Our target was a peroxiredoxin from Bacteroidota, a member of a family of enzymes that reduce peroxides.

The target sequence: MGGKAPNFTLNNVLGNPVSLRDIKQKYLLIDFWASWCRPCRRENKNLVNVYKKYKNKGFSIVSISLDEYSKKEDWIKAIKSDGLAWTQLSDLKGMESPVALLYRVAKLPQNFLVDADGIIIAKDLYETDLEKYLEKILYPQK

Its site, made mostly of loops, faced a helical minibinder of 64 residues that started as: QDYDDDFADDIEVYMKFMRALLRRIRRLASSGGGNREEIRIYLELLKEIFNKLLYLFKEAAANQ

Folding the sequences together gives this model.
Amino acid sequence: MGGKAPNFTLNNVLGNPVSLRDIKQKYLLIDFWASWCRPCRRENKNLVNVYKKYKNKGFSIVSISLDEYSKKEDWIKAIKSDGLAWTQLSDLKGMESPVALLYRVAKLPQNFLVDADGIIIAKDLYETDLEKYLEKILYPQK
Amino acid sequence: QDYDDDFADDIEVYMKFMRALLRRIRRLASSGGGNREEIRIYLELLKEIFNKLLYLFKEAAANQ
């Protein structure tokens, strides 16, 4: 924590490349998940609510799926089913994803909160912890 | 429960990561590529996963 988030370039659902360094947000949550990961699907409900609340306040989410290519349709179906209306990326290489290894991802769900300078300022914020942390950093006079 | 403590799902995810890391280590070692630092990083991740698995089993036993 406190180190620079490693850059990556991954395709979105349309096959267009998206690089982390080109996403400009005051705060960005990098979320690792998979369509087959039941705990991830439960946290997706929380992420939808948090995104709706904070998307116009300098916060956004980039989700990276660890679905394999053979499960691409399941990945796309899960995005639609869960209402994930933010940037959705994957290399479709499953648990051997180079980006997952670069971030040392060892469980799912796993996330990293990054500030505007690209510094990881928090990790593993789930459920009410994510919203509490965002309130603290977005509204520090409270 | 509001917490995400589904024991079986957590174990499955950790097991998938362990298998992937072991495959990666085996490929690097057999390629002759001299990626000792990368292998060391993967071994450290395996250690972390193993410790998390032990914690989950200890926690499950304590809640019985």

On the target, Trp36, Leu66, Met95, Leu101 and the stretch from Val105 to Leu108 offered nonpolar surface, accompanied by the charges of Arg38, Arg42, Glu68, Glu96 and Arg104. The binder's first helix covered most of this site, while its second met target Leu101, Arg104 and Ala106. Every structure and effect on binding I'll describe was computed rather than measured. Each swap was made in the best design so far, which I'll call the parent sequence.

## Design 1: D6E

For the D6E variant, we expected binding on par with the parent sequence, which stayed. Aspartate and glutamate both only grazed target Arg42 from the first helix, so the longer acid apparently added little.

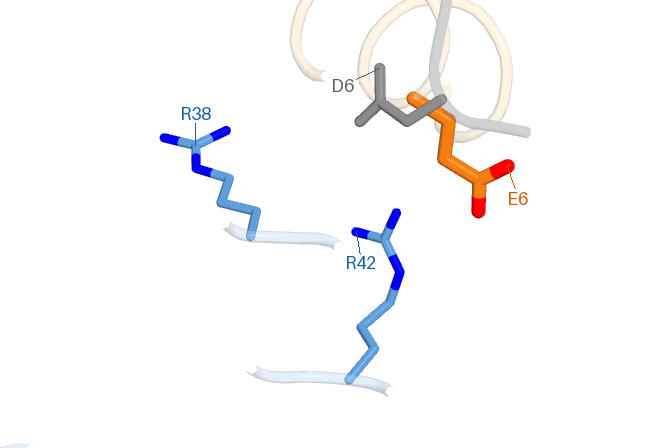
D6E is shown near target Arg38 and Arg42, with the old side chain gray, the new one orange and target residues blue. These views use one predicted model apiece and draw its polar contacts as dashes; the text follows the consensus of the predictions, so the two can differ.

## Design 2: R27K

Mutant R27K preserved predicted binding and wasn't adopted. Binder Arg27, on the first helix, had formed a salt bridge with target Glu96. Lysine retained the positive charge, but its placement was uncertain, so I couldn't tell whether the bridge survived.

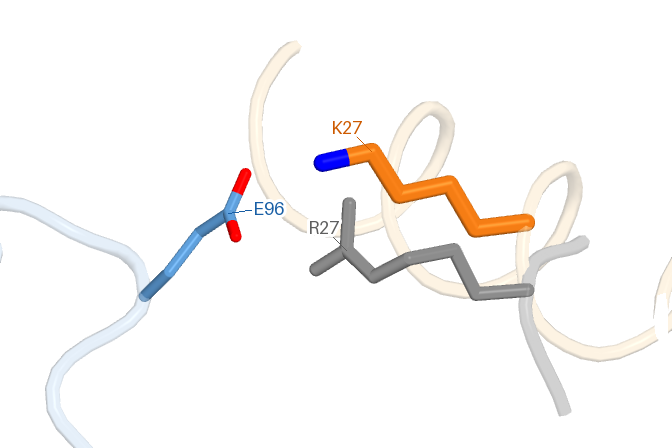
R27K is shown with target Glu96.

## Design 3: F17W

My read on F17W was a predicted loss in affinity. Binder Phe17 had reached from the first helix to target Leu66, Met95 and the Val105 to Leu108 stretch. Tryptophan couldn't be placed reliably; perhaps its double ring was too bulky for that space.

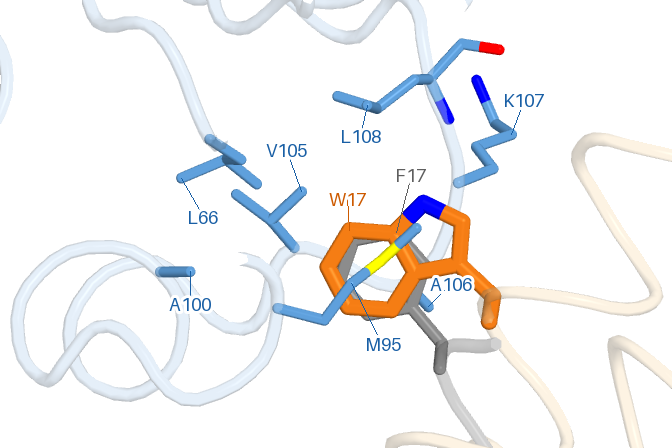
F17W is shown among target Leu66, Met95 and Val105 to Leu108.

## Design 4: K52N

K52N seemed favorable to modelled binding, and it entered the parent sequence. Binder Lys52, on the second helix, had brushed target Lys107. Asparagine found no steady partner at this stage, though binder Glu48 now rested against target Ala106. Removing a positive charge beside another may have eased repulsion.

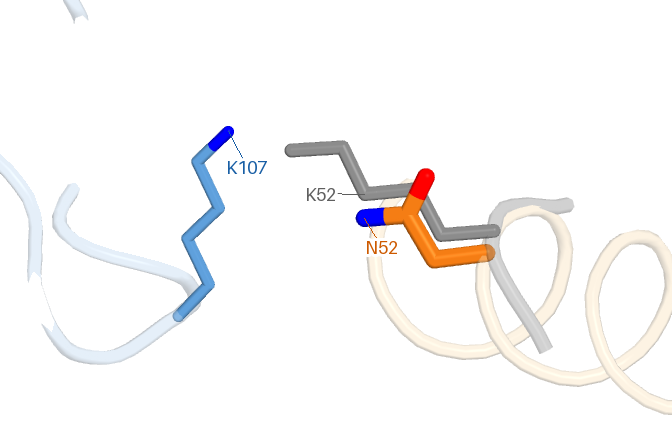
K52N is shown beside target Lys107.

## Design 5: F17R

I flagged F17R as predicted to bind far more loosely than the parent sequence. Phenylalanine's broad packing around target Met95 and Leu108 gave way to an arginine of uncertain position. Burying a charge in that largely nonpolar patch was probably costly.

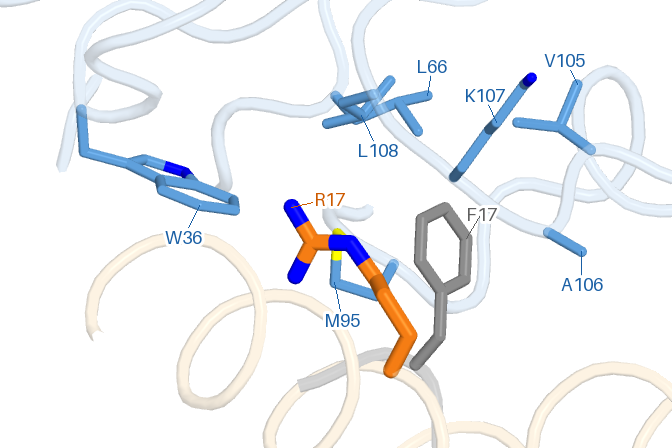
F17R is laid onto the earlier design's pose, near target Trp36, Leu66, Met95 and Val105 to Leu108.

## Design 6: L45T

For L45T, we expected weaker binding. Binder Leu45, on the second helix, had leaned on target Arg104, whereas threonine met target Ala106. Binder Arg24 also lost its hydrogen bond to the backbone of target Glu96. The shorter, more polar side chain may have supported the interface less well.

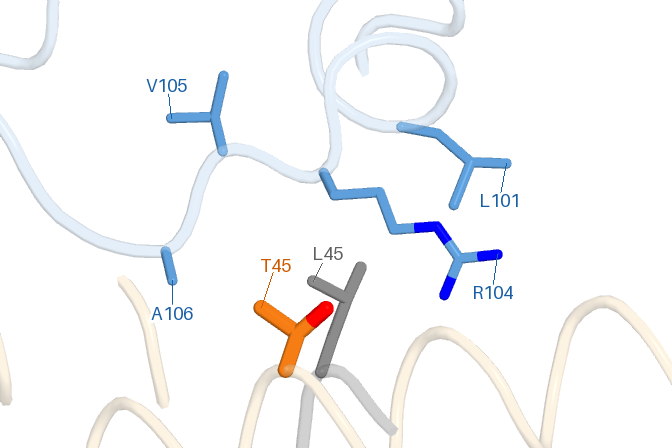
L45T is shown with target Leu101, Arg104, Val105 and Ala106.

## Design 7: I41T

Mutant I41T left predicted binding about the same, so isoleucine stayed. This second-helix position went from packing against target Arg104 to skimming it, which suggested that the contact contributed little.

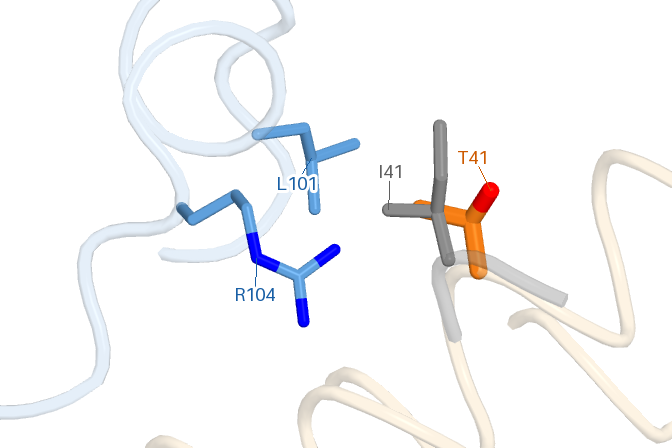
I41T is shown near target Leu101 and Arg104.

## Design 8: V13L

I read V13L as a probable loss in computed affinity. Binder Val13, on the first helix, had nestled against target Trp36 and Leu108, while leucine had no well-defined placement. Both are hydrophobic, so I suspected a mismatch in length or shape.

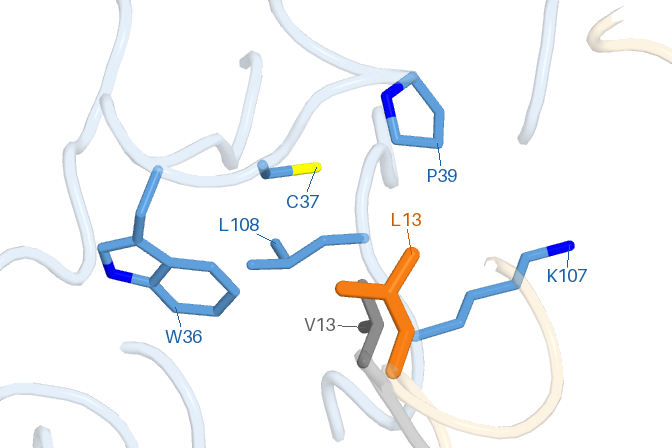
V13L is shown among target Trp36, Cys37, Pro39 and Leu108.

## Design 9: Y42R

Y42R appeared favorable to predicted binding and was carried forward. On the second helix, arginine lay against target Leu101, as tyrosine had. Meanwhile, binder Lys16 lost contact with target Met95, binder Phe17 left target Leu66, and binder Arg24 lost its hydrogen bond to the target Glu96 backbone. These contacts didn't explain the gain.

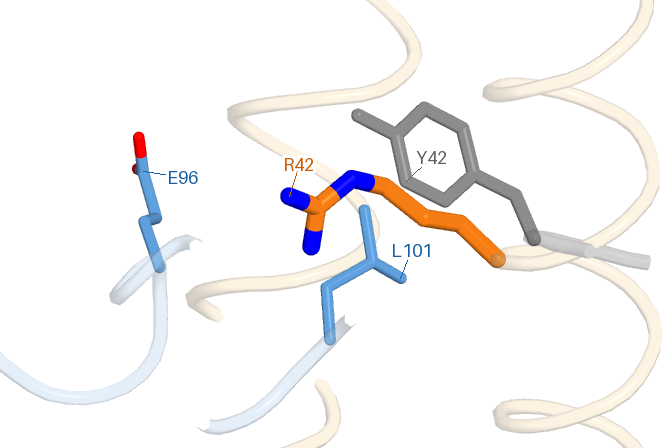
Y42R is shown with target Glu96 and Leu101.

## Design 10: N52Q

I flagged N52Q as probably indistinguishable from the parent sequence in modelled binding, and asparagine stayed. Binder Asn52 had by now lightly touched target Ala106; glutamine held no lasting contact, although binder Phe17 regained target Leu66. The tie between neutral amides fitted the idea that losing lysine's charge had mattered.

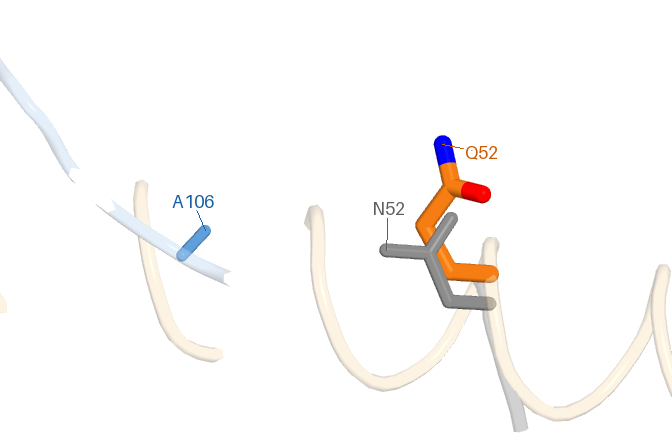
N52Q is shown beside target Ala106.

## Design 11: E38I

For the E38I variant, we expected far weaker binding. Binder Glu38, on the second helix, had rested on target Leu101, and isoleucine kept no steady hold on the target. That alone hardly explained so large a drop; losing the charge or adding a beta-branched residue might also have unsettled the helix.

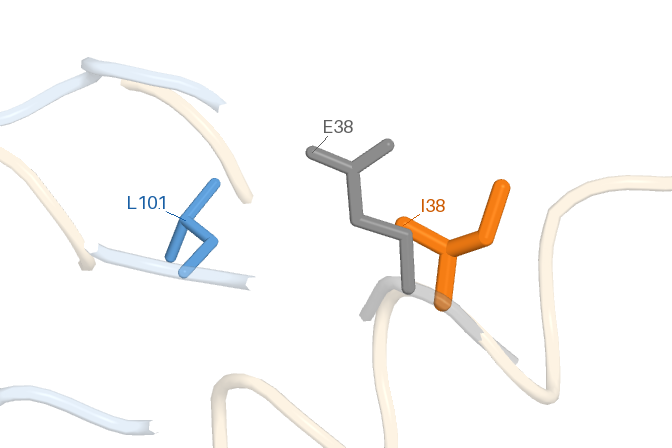
E38I is shown near target Leu101.

## Design 12: R42L

Mutant R42L diminished predicted binding. Binder Arg42 had packed against target Leu101, which leucine scarcely reached. Since tyrosine had also made that contact, reach seemed more useful here than greasiness, although it couldn't account for arginine's advantage over tyrosine.

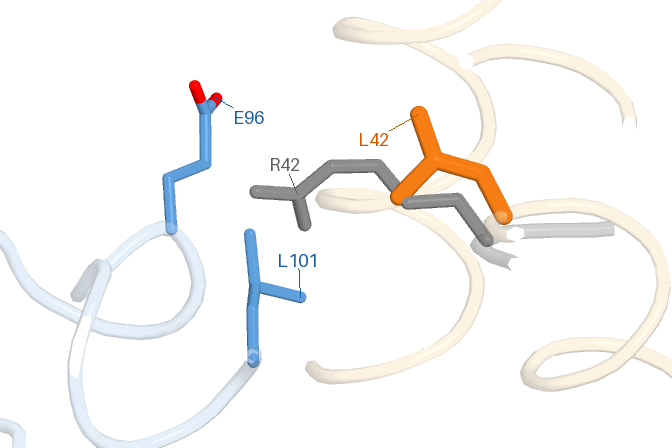
R42L is shown with target Glu96 and Leu101.

## Design 13: A20S

My read on A20S was no real difference in predicted affinity, so alanine stayed. Both small side chains sat against target Met95 from the first helix, and the added hydroxyl apparently brought nothing useful.

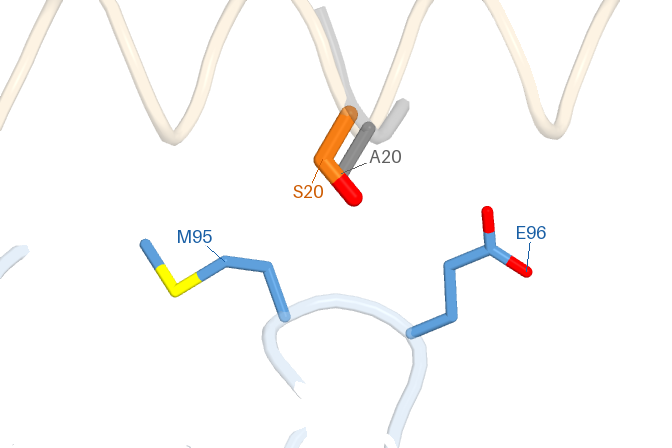
A20S is shown beside target Met95 and Glu96.

## Design 14: R24L/E44L

R24L/E44L, placed in the parent sequence, seemed unfavorable to modelled binding. On the first helix, binder Leu24 touched target Glu96 as arginine had, but without a complementary charge. On the second, binder Glu44's salt bridge to target Arg104 vanished, and leucine found no stable partner. Binder Phe17 recovered its contact with target Leu66. Either lost charge might have hurt, but the paired swaps couldn't be separated.

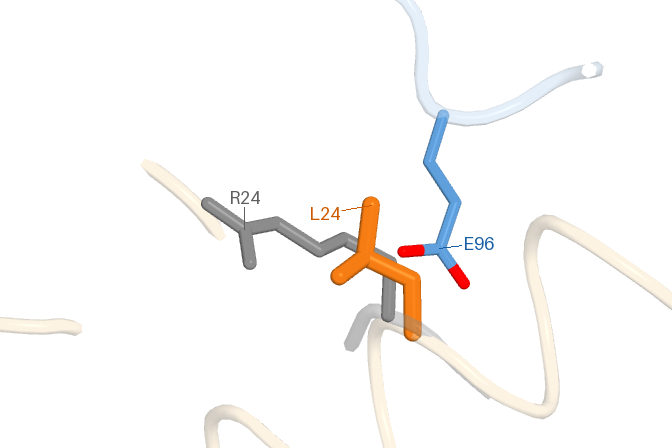
R24L is shown with target Glu96.

## Design 15: F17M

I flagged F17M as predicted to bind more tightly, and it joined the parent sequence. Methionine kept phenylalanine's contacts with target Met95 and Val105 to Leu108. Elsewhere, binder Leu21 met target Met95, and salt bridges formed from binder Arg23 to target Glu68 and from binder Glu48 to target Arg104. A flexible, nonpolar chain may have let the helices settle, without tryptophan's bulk or arginine's charge.

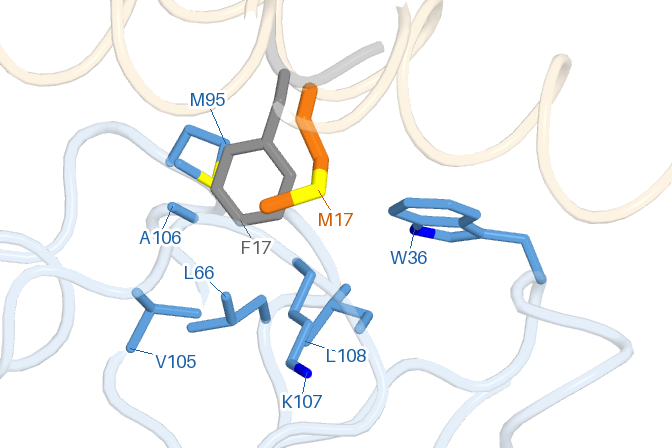
F17M is shown among target Trp36, Leu66, Met95 and Val105 to Leu108.

## Design 16: A20Q/R24K

For A20Q/R24K, we expected stronger binding, and both first-helix swaps were kept. Binder Ala20 had simply touched target Met95. Glutamine packed against target Met95 and Glu68, hydrogen bonding to Glu68 and to the Met95 backbone. Binder Lys24 maintained arginine's contact with target Glu96. Binder Leu45 also reached target Leu101, while binder Leu21 left target Met95. Glutamine plausibly reached partners that serine couldn't, but neither swap was tested alone, so the credit belonged to the pair.

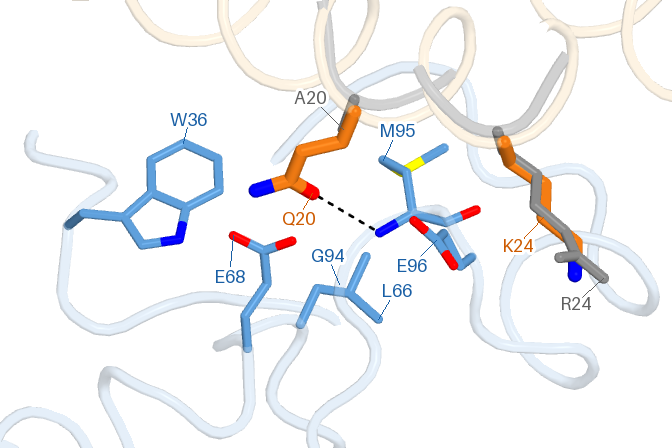
A20Q/R24K is shown near target Glu68, Met95 and Glu96.

## Design 17: E44Q

Mutant E44Q preserved computed binding and wasn't adopted. By now binder Glu44 only grazed target Arg104, and glutamine did likewise. The charge seemed dispensable here, perhaps because binder Glu48 had taken over the salt bridge.

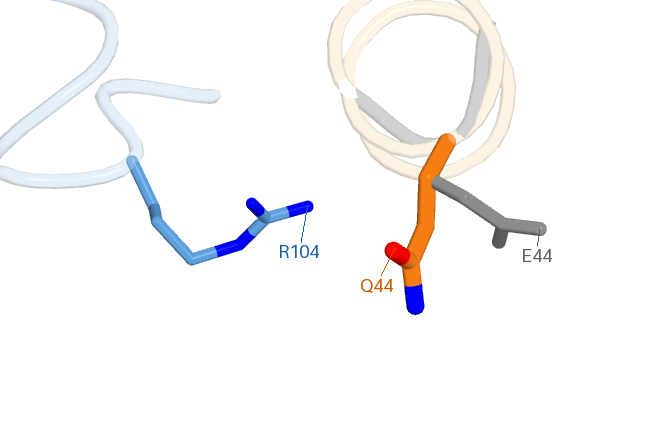
E44Q is shown beside target Arg104.

## What this target wanted

The best overall was design 16, which carried F17M/A20Q/R24K/Y42R/K52N. It was predicted to bind far better than the start, with a confidently modelled interface.

The final sequence: QDYDDDFADDIEVYMKMMRQLLRKIRRLASSGGGNREEIRIRLELLKEIFNNLLYLFKEAAANQ

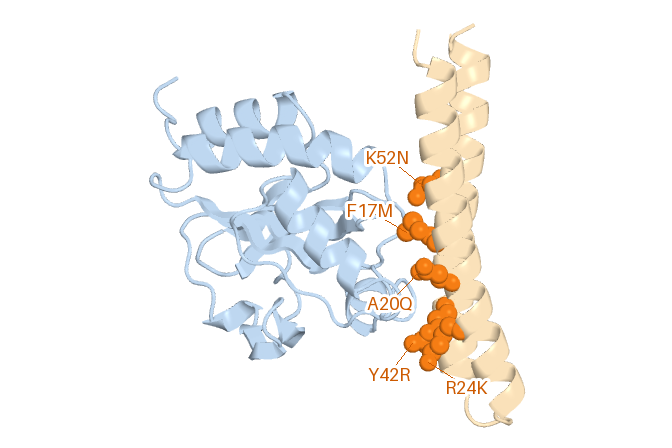
The whole final complex is shown with the target pale blue, the binder pale orange and side chains that differ from the start as orange spheres.

So what did the predictions favor? At the heart of the first helix, they favored nonpolar side chains of modest size: binder Val13 against target Trp36, Cys37, Pro39 and Leu108, and binder Met17 against target Met95 and Val105 to Leu108. Binder Tyr14 and Lys16 flanked these, on target Lys107 and Trp36 respectively.

Around that core, the favored design matched polar partners. Binder Asp6 and Asp9 paired with target Arg42, and Asp9 also with target Arg38. Binder Arg23 bridged to target Glu68, while binder Lys24 and Arg27 met target Glu96. Binder Gln20, favored together with Lys24, supplied hydrogen bonds.

On the second helix, the predictions favored glutamate at 38, arginine at 42 and leucine at 45, all near target Leu101. Binder Glu48 paired with target Arg104, and binder Ile49 rested on target Ala106. A neutral amide suited binder position 52, where asparagine finally hydrogen bonded to the target Ala106 backbone.

As for what to avoid in the binder, the predictions argued against tryptophan or especially arginine at 17, leucine at 13 or 42, isoleucine at 38, threonine at 45, and leucines at 24 and 44 together.